Biochemist: The target is the ribosomal silencing factor RsfS from Coxiellaceae, with this sequence: MMSNALVKIIINTMRKHDGLRINNFNTTILSTLADYIIICSAVSERHASTLANKIVWQMKQCGTLCFSVEGNAKSGWILIDFLDIIVHIMLPDVRNFYNLEELWSM

The starting binder is a nanobody: QVQLVESGGGSVQAGGSLRLSCAASGNTSSIKMMGWFRQGPGKEREGVASILLLYSRPYYTDSVKGRFTISQDNAKNTIYLQMNSLKPEDTAMYFCAGIRRLEGNPLLAGDMDYWGRGTQVTVSS

Predicted structure:
Amino acid sequence: MMSNALVKIIINTMRKHDGLRINNFNTTILSTLADYIIICSAVSERHASTLANKIVWQMKQCGTLCFSVEGNAKSGWILIDFLDIIVHIMLPDVRNFYNLEELWSM
Amino acid sequence: QVQLVESGGGSVQAGGSLRLSCAASGNTSSIKMMGWFRQGPGKEREGVASILLLYSRPYYTDSVKGRFTISQDNAKNTIYLQMNSLKPEDTAMYFCAGIRRLEGNPLLAGDMDYWGRGTQVTVSS
């Protein structure tokens, strides 16, 4: 399945499970590790865990296994690495502090 | 086991420049962020600059913004701190530090997992 189709599946899963402030970025030009970066916020540690689990599950049903999961819900930052796609799930305070989106917005 | 070794410290007159290096060795693939901290005489260790290695995303304390630049060379497992327009108040022992997980504040000393032994920077007026 093409990466852009997988991005849509991830975003739909985030929406279905009440992920907030969903943004995605095409990073193919930036010589980065991934072609796409997807970020959403969770309202709680439990919500972050649920989002992560649902995304990993849904991608597995599409034949795509994650390479790794870094961080954890208690830290307020979960990173799911699908190689061509990196997914960030962050609590609002953590997302605002690290401000990763600044890297890709100009 | 991770070891952090700083170099590049020294003495310089105000307005001058120095470049610090921190080489990481051992199980370096576990390090998610690295940074520079400093401790002046009788003061607590404070964050100066840190970098999220995955994206080369820098973070700076306000007092060094515009003067200091943190960067990395992934091939050498090394980070750098370019210090320009140095002031006497920048005089301190400078320490390299690292975090193993995506958590904590990259400018808070209490959240660091690994520390180097430090390199002295002295800025005379």

How does it sit?

Structural biologist: Every structure and binding effect we discuss is computed, not measured. Numbering runs sequentially along each chain, with no antibody scheme.

In CDR2, Tyr55 nestles among the target's Ile37, His88, Leu100, Leu103 and Trp104, hydrogen bonding to His88. Nearby, Leu52 meets target Trp77, while Arg57 and Tyr59 hydrogen bond to the target's backbone. CDR1 lays Met33 against target Tyr98 and pairs Lys32 with target Glu70. CDR3 runs across the target's Ser75, Trp77, Leu79, Phe97 and Tyr98. This design is our initial reference, and all changes are in the nanobody.

Biochemist: What happens with leucine 54 to aspartate, tyrosine 55 to phenylalanine and tyrosine 59 to phenylalanine?

Structural biologist: That design scores far below the reference, with no reliable pose. It removes the hydroxyls that bond to target His88 and the Tyr98 backbone, and puts a charge where Leu54 grazed target Leu33 and Leu79. Any of these could contribute.

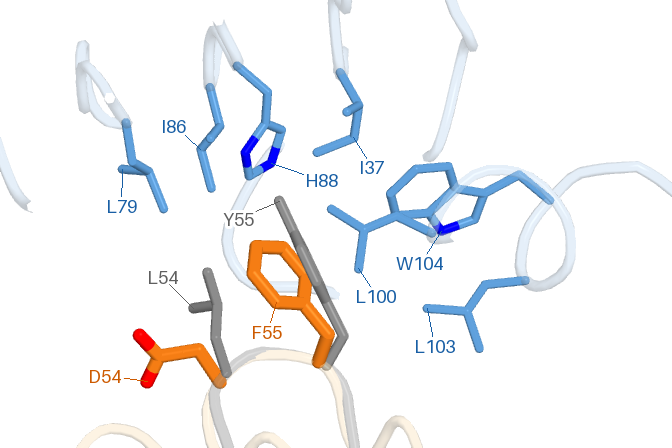
Phe55 and Asp54 laid onto the reference pose near target Leu79 and His88, with old side chains gray, new ones orange and target residues blue. Dashes in these pictures mark polar contacts in a single prediction; the text goes by what most predictions agree on, which may be fewer bonds.

Biochemist: And tyrosine 55 to phenylalanine alone?

Structural biologist: It is expected to be a far weaker binder, again without a dependable pose. Only the hydroxyl is missing, which suggests that the hydrogen bond to target His88 helps fix the ring in its pocket.

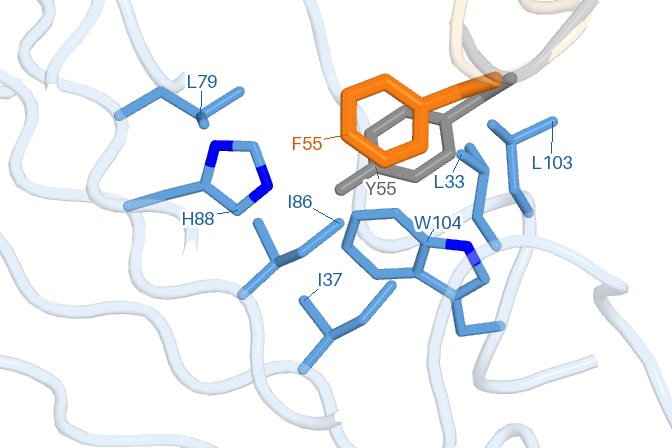
Tyrosine 55 to phenylalanine, with target Ile37, His88, Leu103 and Trp104.

Biochemist: What about lysine 32 to methionine, leucine 52 to isoleucine and glutamate 103 to glycine?

Structural biologist: It scores about level, so the reference stays. Met32 still touches target Glu70 but cannot form the salt bridge. Ile52 keeps target Trp77 and adds Tyr98, while Gly103 only brushes target Ser75, where the glutamate rested. These effects may be small or may cancel.

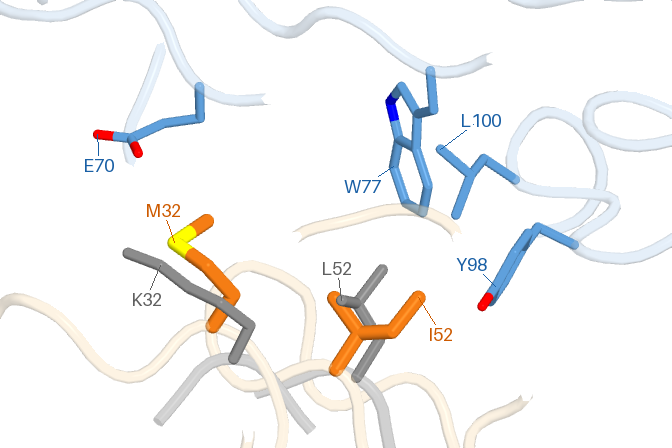
Ile52 and Met32 with target Glu70, Trp77 and Tyr98.

Biochemist: Leucine 54 to lysine?

Structural biologist: This is predicted to destabilize the complex greatly, and no convincing pose emerges. The leucine hardly touched target Leu33 and Leu79, so lost packing explains little. Perhaps a charge is costly beside those nonpolar side chains.

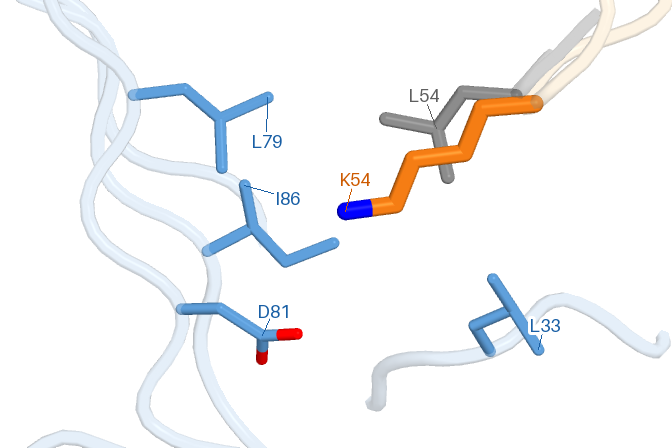
Leucine 54 to lysine, laid onto the reference pose near target Leu33, Leu79 and Asp81.

Biochemist: How does tyrosine 55 to glycine fare?

Structural biologist: It scores far below the reference and cannot be placed with confidence. Glycine offers neither a ring to fill the target's pocket nor a hydroxyl for its His88.

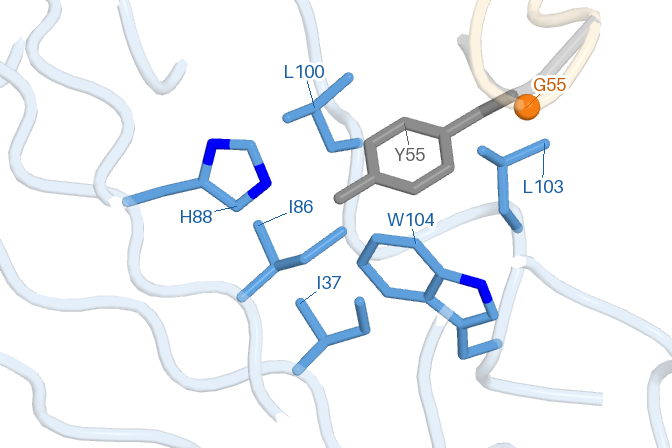
Tyrosine 55 to glycine, laid onto the reference pose among target Ile37, His88 and Trp104.

Biochemist: And tyrosine 55 to asparagine?

Structural biologist: A far weaker binder is expected, with its pose unresolved. Asparagine can hydrogen bond, but is probably too short to reach target His88 and too polar to replace the ring.

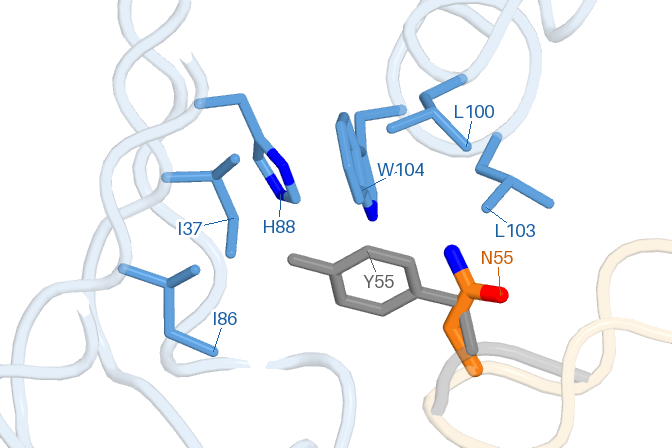
Tyrosine 55 to asparagine, laid onto the reference pose near target His88, Leu100 and Leu103.

Biochemist: Take arginine 57 to tryptophan, leucine 102 to arginine and proline 106 to leucine.

Structural biologist: Together they are predicted to destabilize the complex severely, leaving no trustworthy pose. Tryptophan cannot keep Arg57's salt bridge to target Glu102. Arginine brings charge where the binder's Leu102 lay on target Trp77 and Leu79, and the rigid proline against target Phe97 and Tyr98 is gone. The causes cannot be separated.

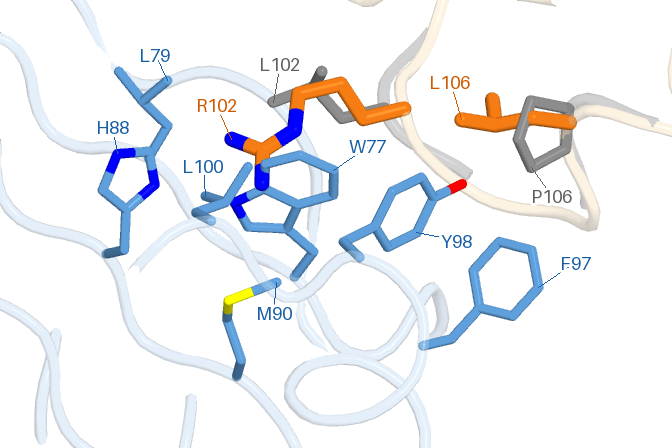
Arg102 and Leu106 laid onto the reference pose near target Trp77, Leu79, Phe97 and Tyr98.

Biochemist: What does leucine 54 to tryptophan do?

Structural biologist: It scores below the reference. Where leucine made only glancing contact, the indole presses on target Leu33, Asp81 and Ile86. The added contact doesn't explain the decline, though the bulky ring might crowd the site or shield Asp81 from water.

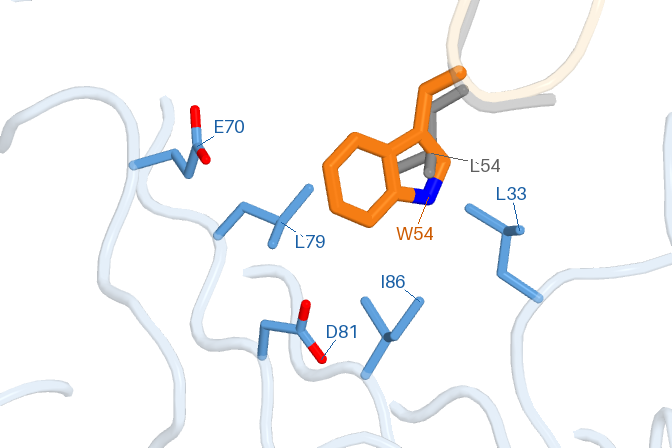
Leucine 54 to tryptophan, with target Leu33, Asp81 and Ile86.

Biochemist: Lysine 32 to proline, leucine 52 to valine and glycine 104 to aspartate?

Structural biologist: That is expected to be a much weaker binder, and its placement is uncertain. Proline forfeits the salt bridge to target Glu70, and valine has less reach toward target Trp77. Aspartate adds negative charge near target Asp93, where glycine's backbone bonded to Tyr98. Each is a possible cause.

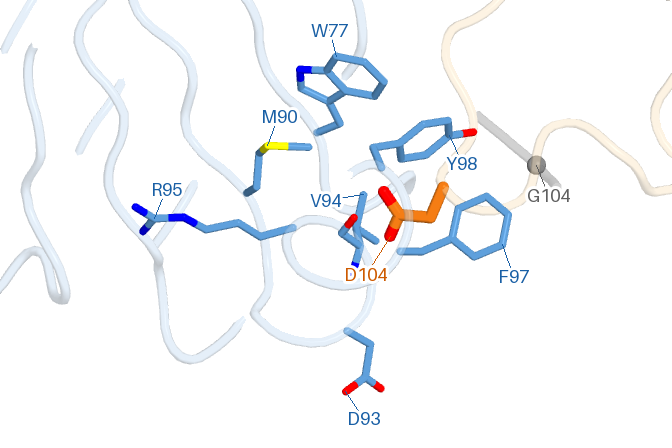
Glycine 104 to aspartate, laid onto the reference pose near target Asp93, Val94 and Tyr98.

Biochemist: Arginine 57 to lysine, glutamate 103 to aspartate and glycine 104 to arginine?

Structural biologist: This design scores above the reference and replaces it. Lys57 keeps the salt bridge to target Glu102 and the contact with Leu103, adds packing on Leu100 and Glu102, and bonds to the target backbone at Tyr98 instead of Asn99. In CDR3, Asp103 has no lasting contact, and Arg104 merely skims target Tyr98, losing glycine's backbone hydrogen bond. The lysine's fit may explain the gain, but it isn't isolated.

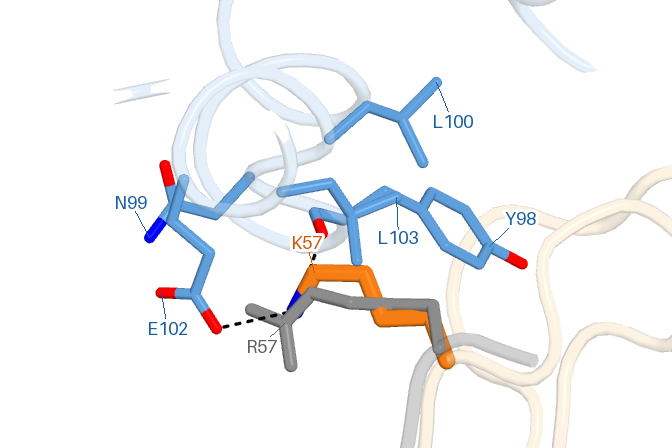
Arginine 57 to lysine, with target Tyr98, Leu100, Glu102 and Leu103.

Biochemist: What does tyrosine 55 to phenylalanine do in this background?

Structural biologist: It is predicted to destabilize the complex greatly. The ring still touches target His88, Leu103 and Trp104, but loses the hydrogen bond and trades Leu33, Ile37 and Leu100 for Leu79. The binder's Lys57 also lets go of target Leu100 and the Tyr98 backbone, so the hydroxyl seems to position more than its own ring.

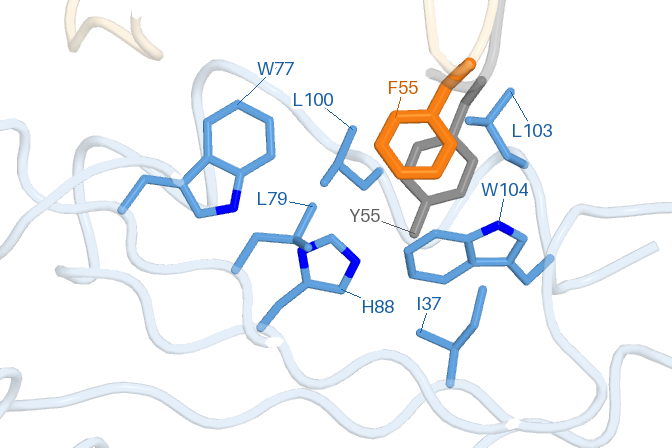
Tyrosine 55 to phenylalanine, with target Ile37, Leu79, His88 and Leu100.

Biochemist: And aspartate 103 to valine?

Structural biologist: That is expected to be a far stronger binder, and it becomes the reference. Aspartate had no steady partner, whereas Val103 hydrogen bonds through its backbone to target Tyr98. The binder's Arg104 gains target Ser75 and a salt bridge to Asp93, and Lys32 now packs against target Glu70. Since valine's own bond is a backbone one, the benefit probably comes from shaping the loop or removing a negative charge near an acidic patch.

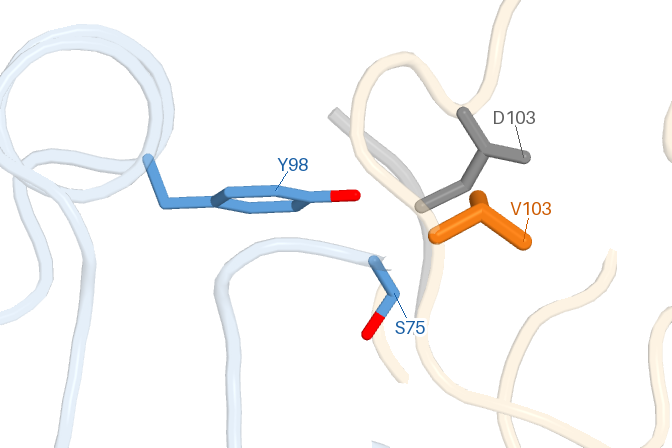
Aspartate 103 to valine, with target Ser75 and Tyr98.

Biochemist: Leucine 52 to lysine, leucine 54 to isoleucine and arginine 104 to glycine?

Structural biologist: The design scores far below the new reference, without a credible pose. Lysine puts charge against target Trp77, and isoleucine alters the shape meeting target Leu33. Glycine gives up Arg104's salt bridges to target Glu45 and Asp93, its bond to the Lys74 backbone and its packing on Ser75 and Val94. No single change can be blamed.

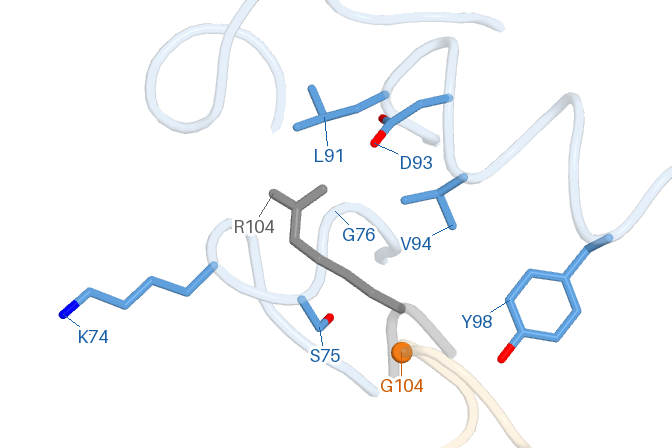
Arginine 104 to glycine, laid onto the reference pose near target Lys74, Ser75 and Asp93.

Biochemist: Tyrosine 55 to threonine?

Structural biologist: A much weaker binder is expected. Threonine touches only target Leu103, its hydroxyl apparently too close to the backbone to reach His88. The neighbors slip too: Leu54 leaves target Leu33, and Lys57 loses target Leu100 and the Tyr98 backbone while picking up Asn99.

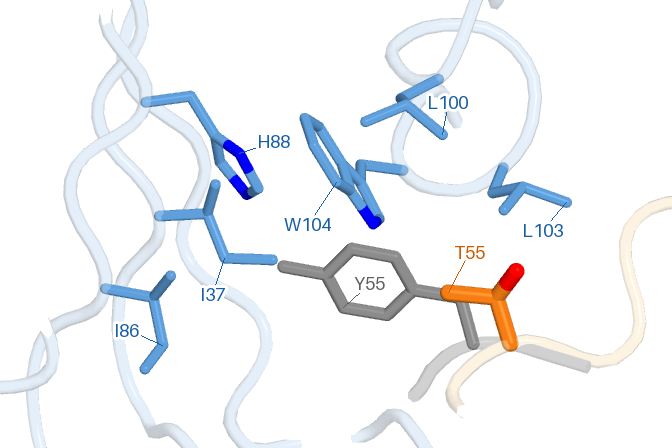
Tyrosine 55 to threonine, with target His88, Leu100 and Leu103.

Biochemist: What of leucine 54 to valine, lysine 57 to arginine and tyrosine 59 to phenylalanine?

Structural biologist: These are predicted to destabilize the complex substantially. Val54 still meets target Leu33. Arg57 keeps its salt bridge and backbone bond but no longer packs on target Leu100 or Glu102, and Lys32 loses its packing on target Glu70. Phe59 stays against target Phe97 and Tyr98 without the hydrogen bond to the Tyr98 backbone. That missing bond is a plausible cause, though not a proven one.

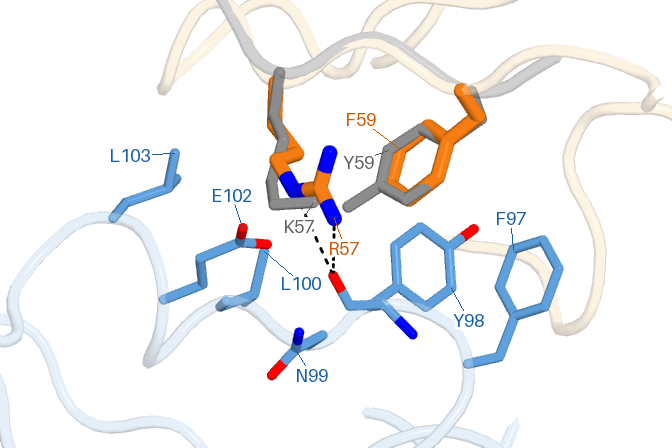
Arg57 and Phe59 with target Phe97, Tyr98, Leu100 and Glu102.

Biochemist: Leucine 102 to phenylalanine?

Structural biologist: It scores about the same as the reference, which stays. The ring covers the same target residues, Glu70, Gly71, Trp77 and Leu79, although the backbone bond to Ser75 goes, as does Lys32's packing on Glu70. This patch seems to accept either hydrophobic side chain.

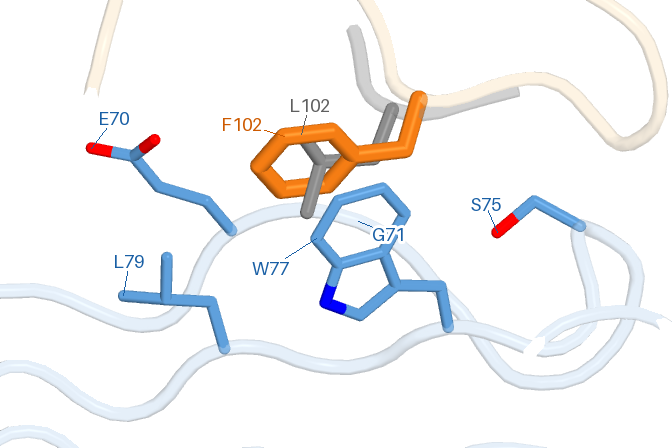
Leucine 102 to phenylalanine, with target Glu70, Trp77 and Leu79.

Biochemist: Tyrosine 55 to glycine, valine 103 to tyrosine and arginine 104 to histidine?

Structural biologist: That scores far below the reference, with no settled pose. Emptying the pocket beside target His88 was very costly on its own earlier, so we learn little about replacing the two CDR3 residues that met target Tyr98 and Asp93.

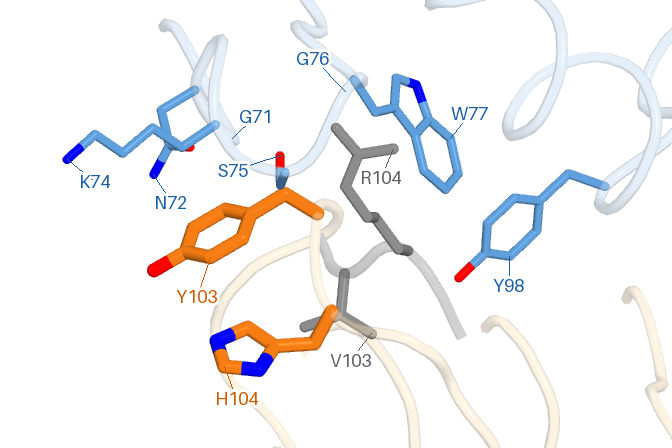
Tyr103 and His104 laid onto the reference pose near target Ser75, Trp77 and Tyr98.

Biochemist: And arginine 104 to proline?

Structural biologist: It is expected to bind about as well, and the reference is kept. Proline retains only the contact with target Ser75, giving up both salt bridges, the Lys74 backbone bond and Val94. Exposed salt bridges may be worth little here, or proline's rigidity may compensate.

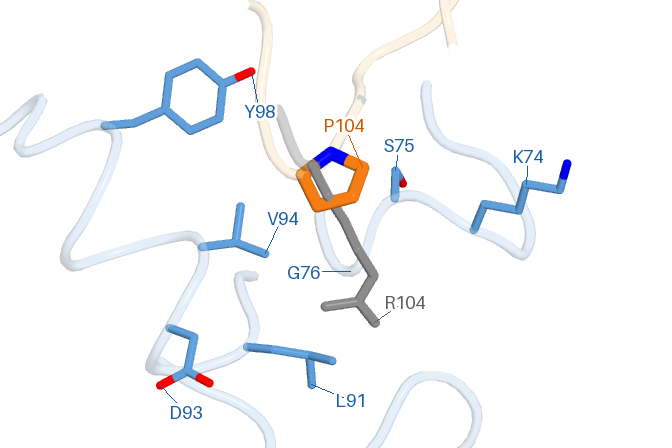
Arginine 104 to proline, with target Lys74, Ser75, Asp93 and Val94.

Biochemist: Leucine 54 to aspartate, tyrosine 55 to glutamate and asparagine 105 to tyrosine?

Structural biologist: The combination is predicted to destabilize the complex greatly, and no reliable pose appears. Two acids replace residues that met target Leu33 and the largely nonpolar pocket, which probably suffices. Asn105 only grazed target Phe97 and Tyr98, and its change cannot be judged separately.

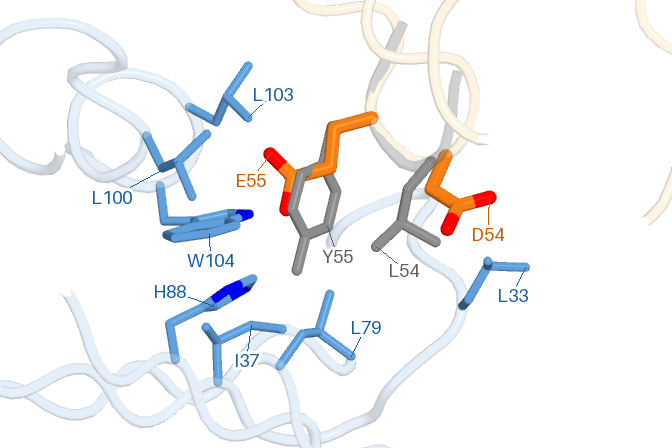
Glu55 and Asp54 laid onto the reference pose near target Leu33, His88 and Leu100.

Biochemist: Which design is best overall?

Structural biologist: The one carrying arginine 57 to lysine, glutamate 103 to valine and glycine 104 to arginine. It scores far above the start, with a confidently predicted interface: QVQLVESGGGSVQAGGSLRLSCAASGNTSSIKMMGWFRQGPGKEREGVASILLLYSKPYYTDSVKGRFTISQDNAKNTIYLQMNSLKPEDTAMYFCAGIRRLVRNPLLAGDMDYWGRGTQVTVSS

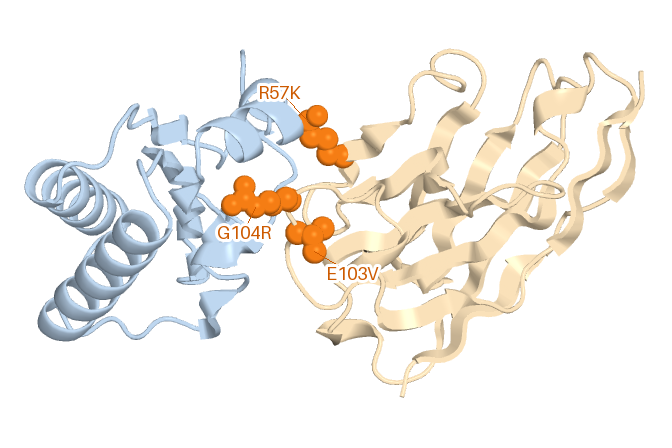
The final complex, with the target pale blue, the binder pale orange and side chains that differ from the start as orange spheres.

Biochemist: So what does this target want?

Structural biologist: Above all, the predictions favor tyrosine at binder position 55, its ring filling the pocket and its hydroxyl bonding to target His88. Every replacement tried fares far worse. Beside it, they favor leucine at 54 over lysine or tryptophan. Lys57 and Tyr59, both gripping the target's Tyr98 backbone, look worth keeping, though neither was changed alone.

In CDR3, they favor leucine or phenylalanine at 102 against target Trp77 and Leu79, and valine over aspartate at 103, while 104 accepts arginine or proline. They argue against bringing charge to the nonpolar patches, losing hydrogen-bonding hydroxyls, and adding bulk merely to make more contact.